Engineer: The target is an Asp23/Gls24 family envelope stress response protein from Rhodococcus: MNPGSAAQANAADLVVDAALSVPGVVGLHRGAFGEVATYLPGRRVEGVRLTDQLCAVHIVVRIPADLPAVADAVRVRVSPLVDVPVQVTIEDVHAGEREGAPS

The starting binder is a nanobody: EVQVVESGGGLVQPGGSLRLSCAASGFTFDSSSLVMGWYRQAPGNQHERVAIILPGDFTVYPDSVKGRFTISRDNAKNTGYLQMNSLKSEDTAVYYCAAVRPRLDSPWYWGQGTQVTVSS

Here is the predicted structure of the unmutated complex.
Amino acid sequence: MNPGSAAQANAADLVVDAALSVPGVVGLHRGAFGEVATYLPGRRVEGVRLTDQLCAVHIVVRIPADLPAVADAVRVRVSPLVDVPVQVTIEDVHAGEREGAPS
Amino acid sequence: EVQVVESGGGLVQPGGSLRLSCAASGFTFDSSSLVMGWYRQAPGNQHERVAIILPGDFTVYPDSVKGRFTISRDNAKNTGYLQMNSLKSEDTAVYYCAAVRPRLDSPWYWGQGTQVTVSS
Repeated sequence: MNPGSAAQANAADLVVDAALSVPGVVGLHRGAFGEVATYLPGRRVEGVRLTDQLCAVHIVVRIPADLPAVADAVRVRVSPLVDVPVQVTIEDVHAGEREGAPS
Repeated sequence: EVQVVESGGGLVQPGGSLRLSCAASGFTFDSSSLVMGWYRQAPGNQHERVAIILPGDFTVYPDSVKGRFTISRDNAKNTGYLQMNSLKSEDTAVYYCAAVRPRLDSPWYWGQGTQVTVSS
């Protein structure tokens, strides 16, 4: 019998989900050389470096935006998922069309 | 004993709707620390996460179901839900509920799955 371990999410995967839940975040960023990642058996989670000392999250944000507020929202939503300090870095910005309805 | 149990699967025509339930026993749902999600697996495919609800009740969906599926939870009933609308044949799969409190290092609690078949 296969218990549910195949469907089990890692904490790093949940951190990605939390970051993507924040309006304005359009993606995670793996760093210029792919150095921002968490390595798991048989795969890696890009854009999140989760260690026993730090959770670093690198994001891409759609502009115009209040960049400090977006970063803070990511930190707040990630914090309940980990037992280490959370550091959020906005690695890149993208100009894009507005999402949602105009006034 | 701690467990989650899915219900509500079945056969439905394309364009139809189903609501899946995930009943917890041995632990309680809350919005402060619990993560709950729905996953699915069709034959020949890898598991796909189709909805996650995070502490603070923030939700995330992949593009394949966004706008059609809604995850929710009723903490008073200790039950989570997946509302599936505008169903397509591609949604045919076994659907699994999973829950965890990752900050407390607790194990994931997951169910046996419920079959959803979308067929004309």

Where do they meet?

Analyst: The binder covers the target's helical residues Leu14, Asp17, Ala18, Ser21, Arg77, Pro80 and Leu81, and reaches its loops near the N-terminus and at Asp83. Numbering runs sequentially along each chain, not by an antibody scheme. All structures and binding effects here are computed, not measured.

Engineer: What comes of changing binder valine 35 to phenylalanine and phenylalanine 58 to glutamine?

Analyst: Val35 in CDR1 touches target Leu14, and Phe58 in CDR2 lies against target Arg77. The modelled interaction gets weaker. The binder sits differently, with Phe35 on target Asp17 and Ser21 and Gln58 lacking a stable partner. Either added bulk or the lost ring could be responsible.

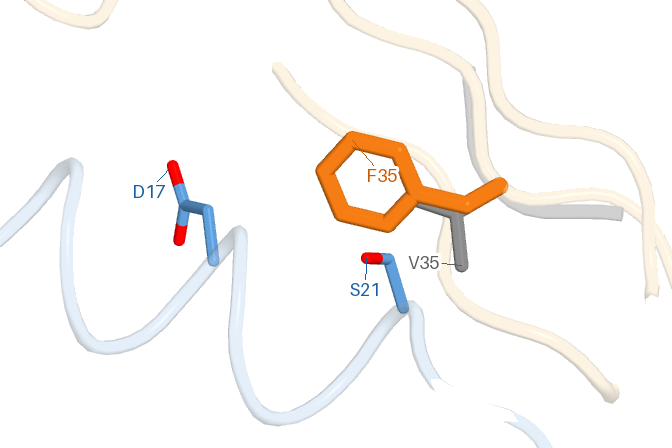
Valine 35 to phenylalanine, with the old binder overlaid on the new pose, the old side chain gray, the new orange, and target Asp17 and Ser21 blue. These views use one predicted model apiece and draw its polar contacts as dashes; a bond that most other predictions lack is treated as absent in the text.

Engineer: And phenylalanine 58 to tyrosine with arginine 103 to lysine?

Analyst: Phe58 meets target Arg77, while Arg103 in CDR3 touches target Pro80 and forms a salt bridge with Asp83. This step comes out ahead in the prediction and becomes the parent sequence. Tyr58 keeps the Arg77 contact, and Lys103 rests on target Pro80 and Val82. The salt bridge seems dispensable, though the contacts don't explain the gain.

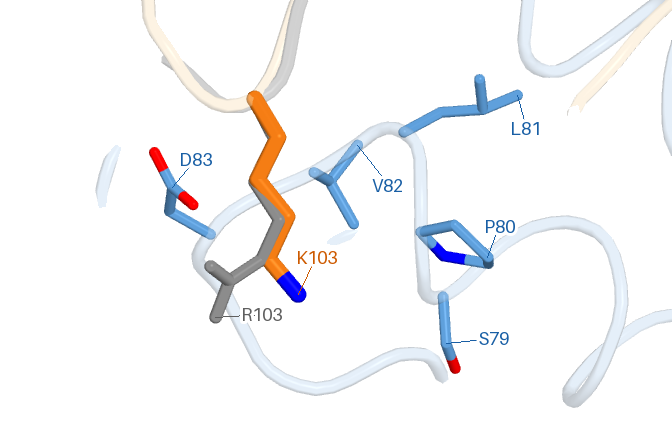
Arginine 103 to lysine, beside target Ser79 through Asp83.

Engineer: How about threonine 59 to tyrosine and lysine 103 to tryptophan?

Analyst: Thr59 in CDR2 grazes target Ser21, and Lys103 touches target Pro80 and Val82. The modelled interaction gets much weaker, with no reliable placement of the binder. Perhaps one of the rings lacks room.

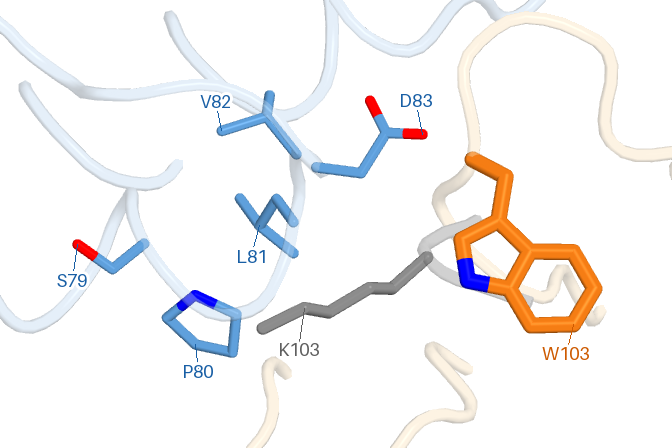
Lysine 103 to tryptophan, beside target Ser79 through Asp83.

Engineer: What about valine 35 to tyrosine and valine 100 to tryptophan?

Analyst: Val35 sits against target Leu14, which Val100 in CDR3 only brushes. The pair falls far behind in the prediction. No dependable complex emerges, possibly because two large rings crowd the same leucine.

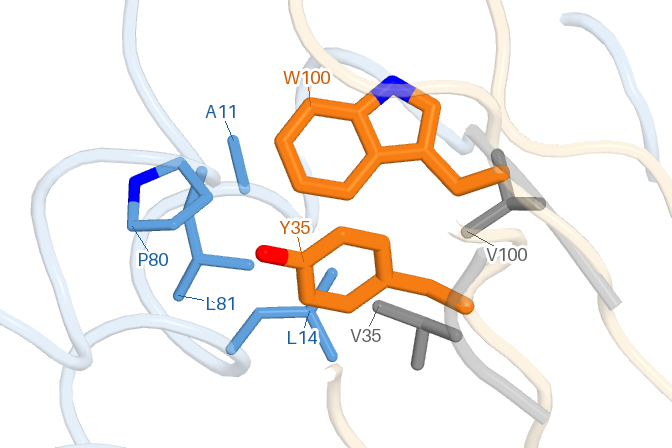
Valine 35 to tyrosine and valine 100 to tryptophan, near target Leu14 and Leu81.

Engineer: Suppose the replacements are valine 35 to isoleucine and proline 55 to glycine?

Analyst: Val35 contacts target Leu14, and Pro55 in CDR2 nestles against target Pro80 and Leu81. The modelled interaction becomes far weaker, and its geometry uncertain. Glycine removes a nonpolar ring and may loosen the loop, but isoleucine could also contribute.

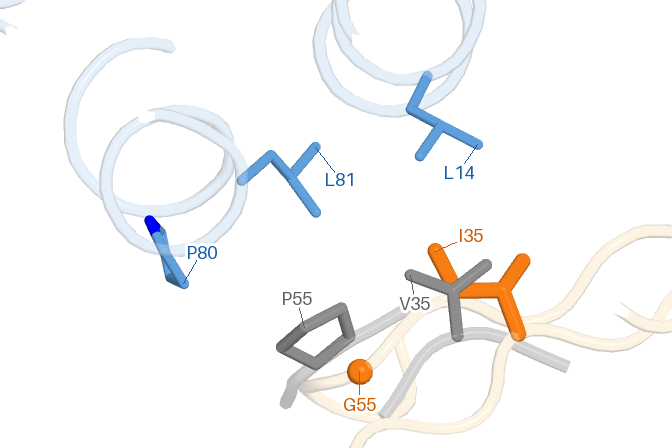
Valine 35 to isoleucine and proline 55 to glycine, with target Leu14, Pro80 and Leu81.

Engineer: And tyrosine 58 to arginine with tryptophan 108 to serine?

Analyst: Tyr58 touches target Arg77. Trp108 in CDR3 covers target Ala9 and Leu14 and hydrogen-bonds to the Ala9 backbone. This step lands far behind in the prediction, without a trustworthy arrangement. Arginine may repel Arg77, and serine offers little of tryptophan's surface.

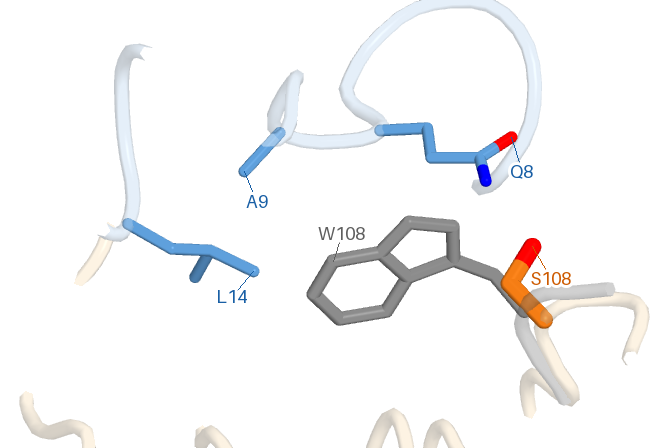
Tryptophan 108 to serine, overlaid on the parent's pose, with target Gln8, Ala9 and Leu14.

Engineer: What do serine 32 to phenylalanine and valine 35 to tryptophan do?

Analyst: Ser32 in CDR1 skims target Pro80, and Val35 meets target Leu14. The modelled interaction weakens sharply, leaving the binder's position unclear. Every larger residue at 35 has accompanied a loss, suggesting limited space, though none appears alone.

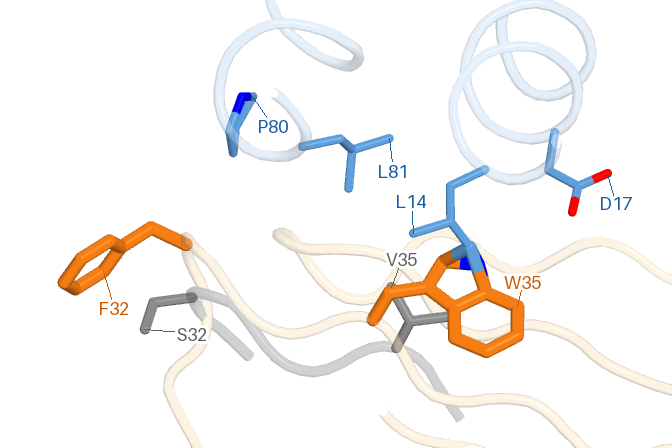
Valine 35 to tryptophan and serine 32 to phenylalanine, near target Leu14, Asp17 and Pro80.

Engineer: How do leucine 54 to phenylalanine and tyrosine 58 to arginine fare?

Analyst: Leu54 in CDR2 lies on target Asp17 and Ala18, and Tyr58 on target Arg77. They come out far behind in the prediction, with no convincing fit. A rigid ring may suit the helix poorly, or the like charges may repel.

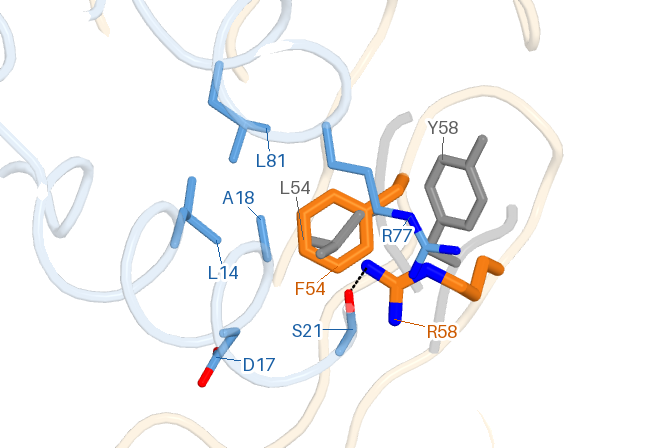
Leucine 54 to phenylalanine and tyrosine 58 to arginine, with target Asp17, Ala18 and Arg77.

Engineer: And proline 102 to methionine with lysine 103 to tryptophan?

Analyst: Pro102 in CDR3 spans target Leu14 and Leu81, while Lys103 meets target Pro80 and Val82. The modelled interaction is much weaker, and new contacts can't be assigned. Losing proline might unsettle the loop, and Trp103 is again a suspect.

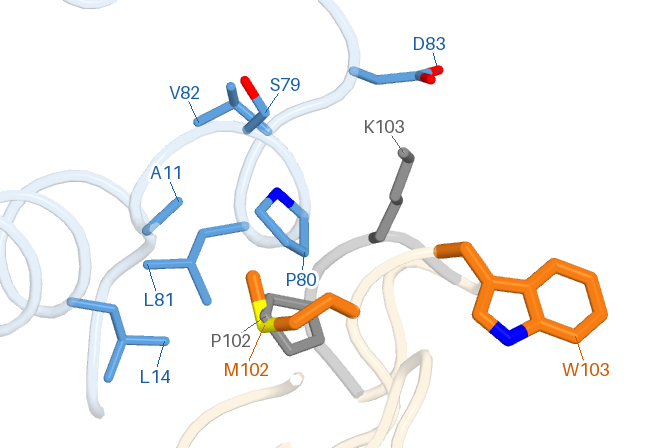
Lysine 103 to tryptophan and proline 102 to methionine, near target Leu14 and Ser79 through Asp83.

Engineer: What of isoleucine 52 to valine, tyrosine 58 to aspartate and tryptophan 108 to tyrosine?

Analyst: Ile52 in CDR2 touches target Asp17, Tyr58 target Arg77, and Trp108 target Ala9 and Leu14. The trio drops far behind in the prediction and has no clear placement. Aspartate could in principle pair with arginine, but all three side chains shrink, probably sacrificing packing.

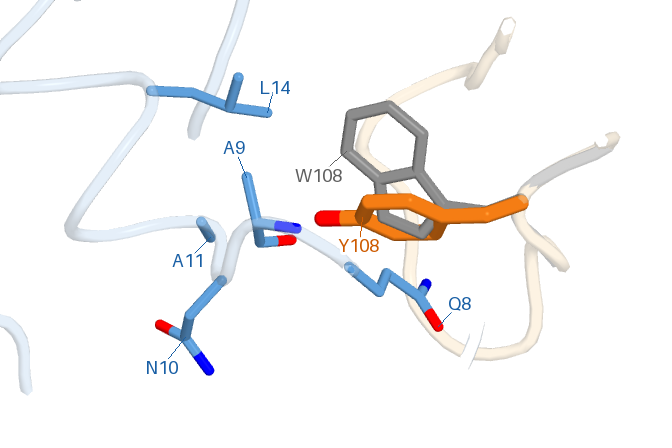
Tryptophan 108 to tyrosine, overlaid on the parent's pose, with target Gln8, Ala9 and Leu14.

Engineer: What if valine 100 to leucine accompanies tryptophan 108 to tyrosine?

Analyst: Val100 brushes target Leu14, and Trp108 holds both it and Ala9. The modelled interaction gets weaker. Leu100 still only grazes Leu14, Tyr108 keeps Ala9 without the hydrogen bond, and both Tyr108 and binder Pro102 lose Leu14. Those losses plausibly account for it.

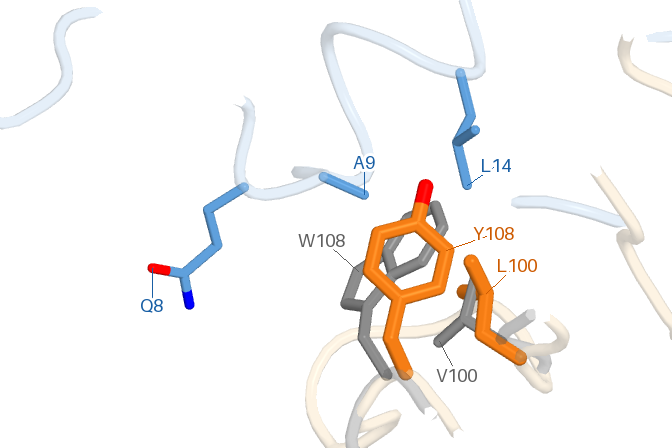
Tryptophan 108 to tyrosine and valine 100 to leucine, with target Gln8, Ala9 and Leu14.

Engineer: And isoleucine 52 to leucine with tryptophan 108 to tyrosine?

Analyst: Ile52 rests on target Asp17, and Trp108 on target Ala9 and Leu14. This step comes out behind in the prediction. Leu52 preserves its contact, while Tyr108 touches only Ala9 and lacks the hydrogen bond, which may be the cost in this parent sequence.

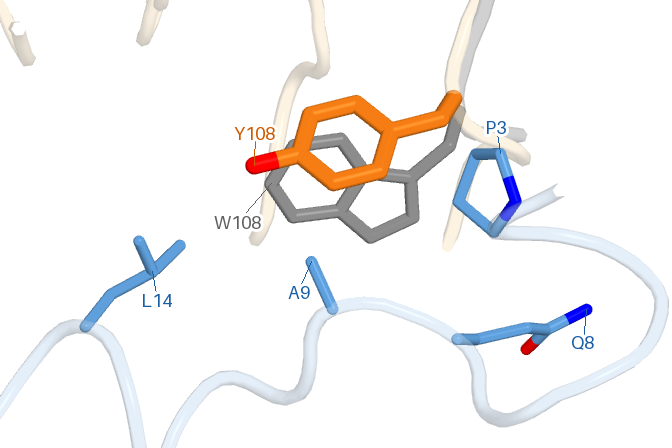
Tryptophan 108 to tyrosine, with target Pro3, Gln8, Ala9 and Leu14.

Engineer: How about valine 60 to leucine and serine 106 to asparagine?

Analyst: Val60 in CDR2 touches target Asp17 and Ser21, and Ser106 in CDR3 has no lasting contact. The modelled interaction gets stronger, so both replacements enter the parent sequence. Leu60 additionally reaches target Leu20, while Asn106 stays unengaged, making extra hydrophobic contact the likelier cause.

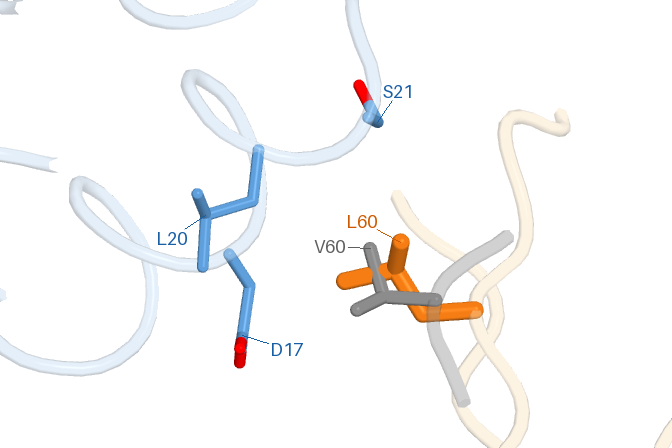
Valine 60 to leucine, with target Asp17, Leu20 and Ser21.

Engineer: What follows from tyrosine 58 to methionine and proline 102 to leucine?

Analyst: Tyr58 lies against target Arg77, and Pro102 now against target Leu81. The variant ends up far behind in the prediction, with its binding geometry unresolved. Both replacements trade rings for flexible chains, so shape may matter more than hydrophobicity.

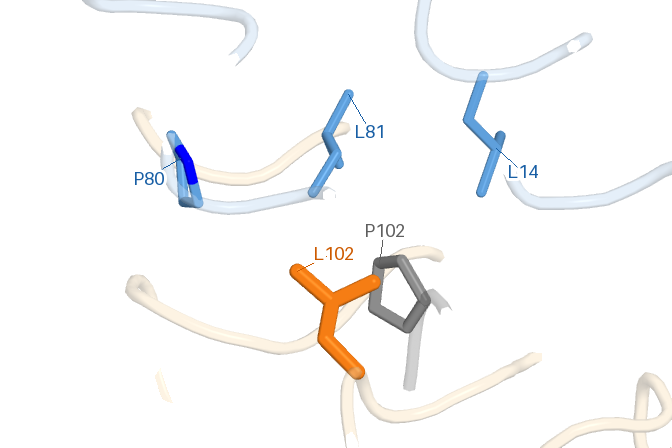
Proline 102 to leucine, overlaid on the parent's pose, with target Leu14, Pro80 and Leu81.

Engineer: And proline 107 to aspartate with tryptophan 108 to tyrosine?

Analyst: Pro107 in CDR3 has no consistent partner, and Trp108 in this parent touches just target Leu14. The pair comes out ahead in the prediction and is carried forward. Tyr108 lies on target Gln8 and Ala9, Asp107 brushes both, and binder Val100 gains Ala9. Replacing proline may let the loop accommodate tyrosine, and this parent has no hydrogen bond at 108 to lose.

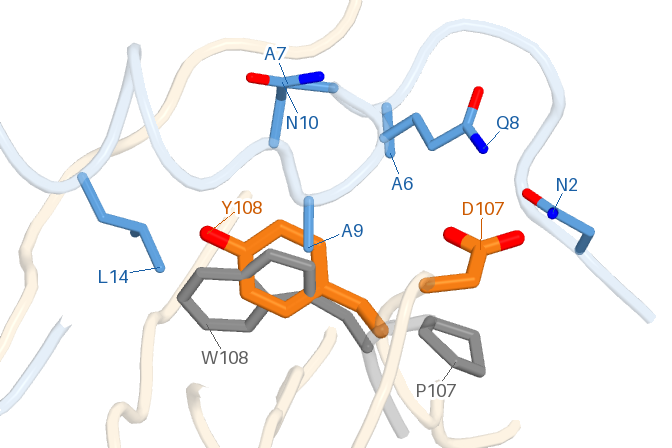
Tryptophan 108 to tyrosine and proline 107 to aspartate, near target Ala6 through Asn10 and Leu14.

Engineer: What about phenylalanine 29 to serine, serine 32 to glycine and valine 100 to leucine?

Analyst: Phe29 in CDR1 makes no stable contact, Ser32 skims target Pro80, and Val100 touches target Ala9. The modelled interaction gets stronger, and all three join the parent sequence. Leu100 settles on target Leu14, while Ser29 and Gly32 have no steady partners. Binder Lys103 loses a hydrogen bond to the target Val82 backbone, and Tyr108 loses target Gln8. Packing between the leucines may outweigh that, though the CDR1 replacements could contribute.

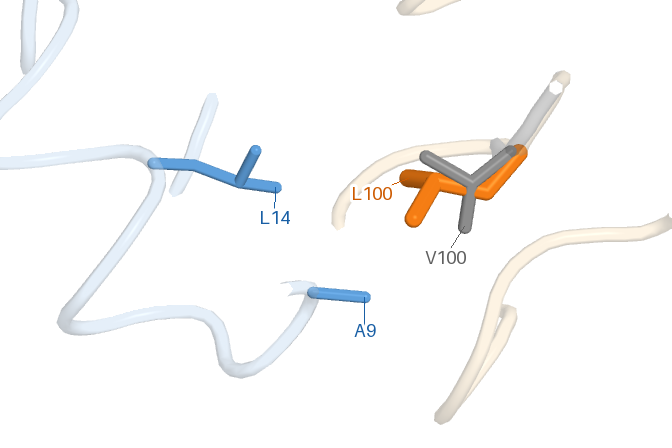
Valine 100 to leucine, with target Ala9 and Leu14.

Engineer: Which design leads overall?

Analyst: That one, far ahead of the start in the prediction and with a confidently modelled interface: EVQVVESGGGLVQPGGSLRLSCAASGFTSDSGSLVMGWYRQAPGNQHERVAIILPGDYTLYPDSVKGRFTISRDNAKNTGYLQMNSLKSEDTAVYYCAALRPKLDNDYYWGQGTQVTVSS

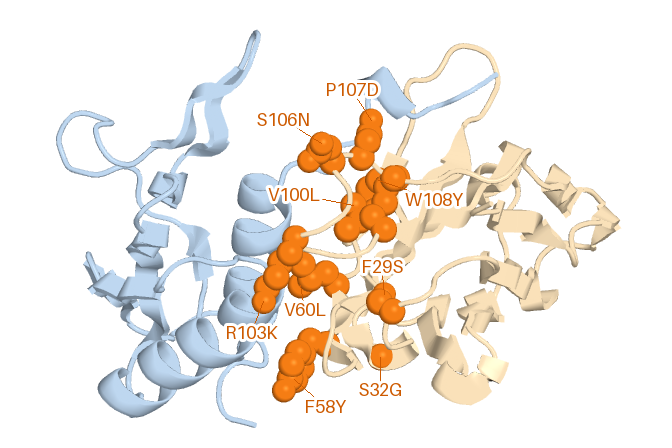
The whole final complex, with the target pale blue, the binder pale orange and side chains that differ from the start as orange spheres.

Engineer: So what does this target want from a binder?

Analyst: The predictions favor moderately sized nonpolar side chains against its helices: binder Val35 and Leu100 on target Leu14, Leu54 on Asp17 and Ala18, and Leu60 reaching Leu20. They keep binder Pro55 and Pro102 against target Leu81, an aromatic Tyr58 on target Arg77, and a slender Lys103 along target Pro80 through Asp83. Binder Arg49, never varied, forms a salt bridge with target Asp17. The target's N-terminal stretch meets the rings of binder Tyr39, His47, Tyr96, Tyr108 and Trp110, with tyrosine at 108 favored only in designs carrying Asp107.

The predictions argue against enlarging binder position 35, putting tryptophan at 103, or removing the ring at 55, 58, 102 or 108. Since every step combines replacements, each of these preferences is an inference.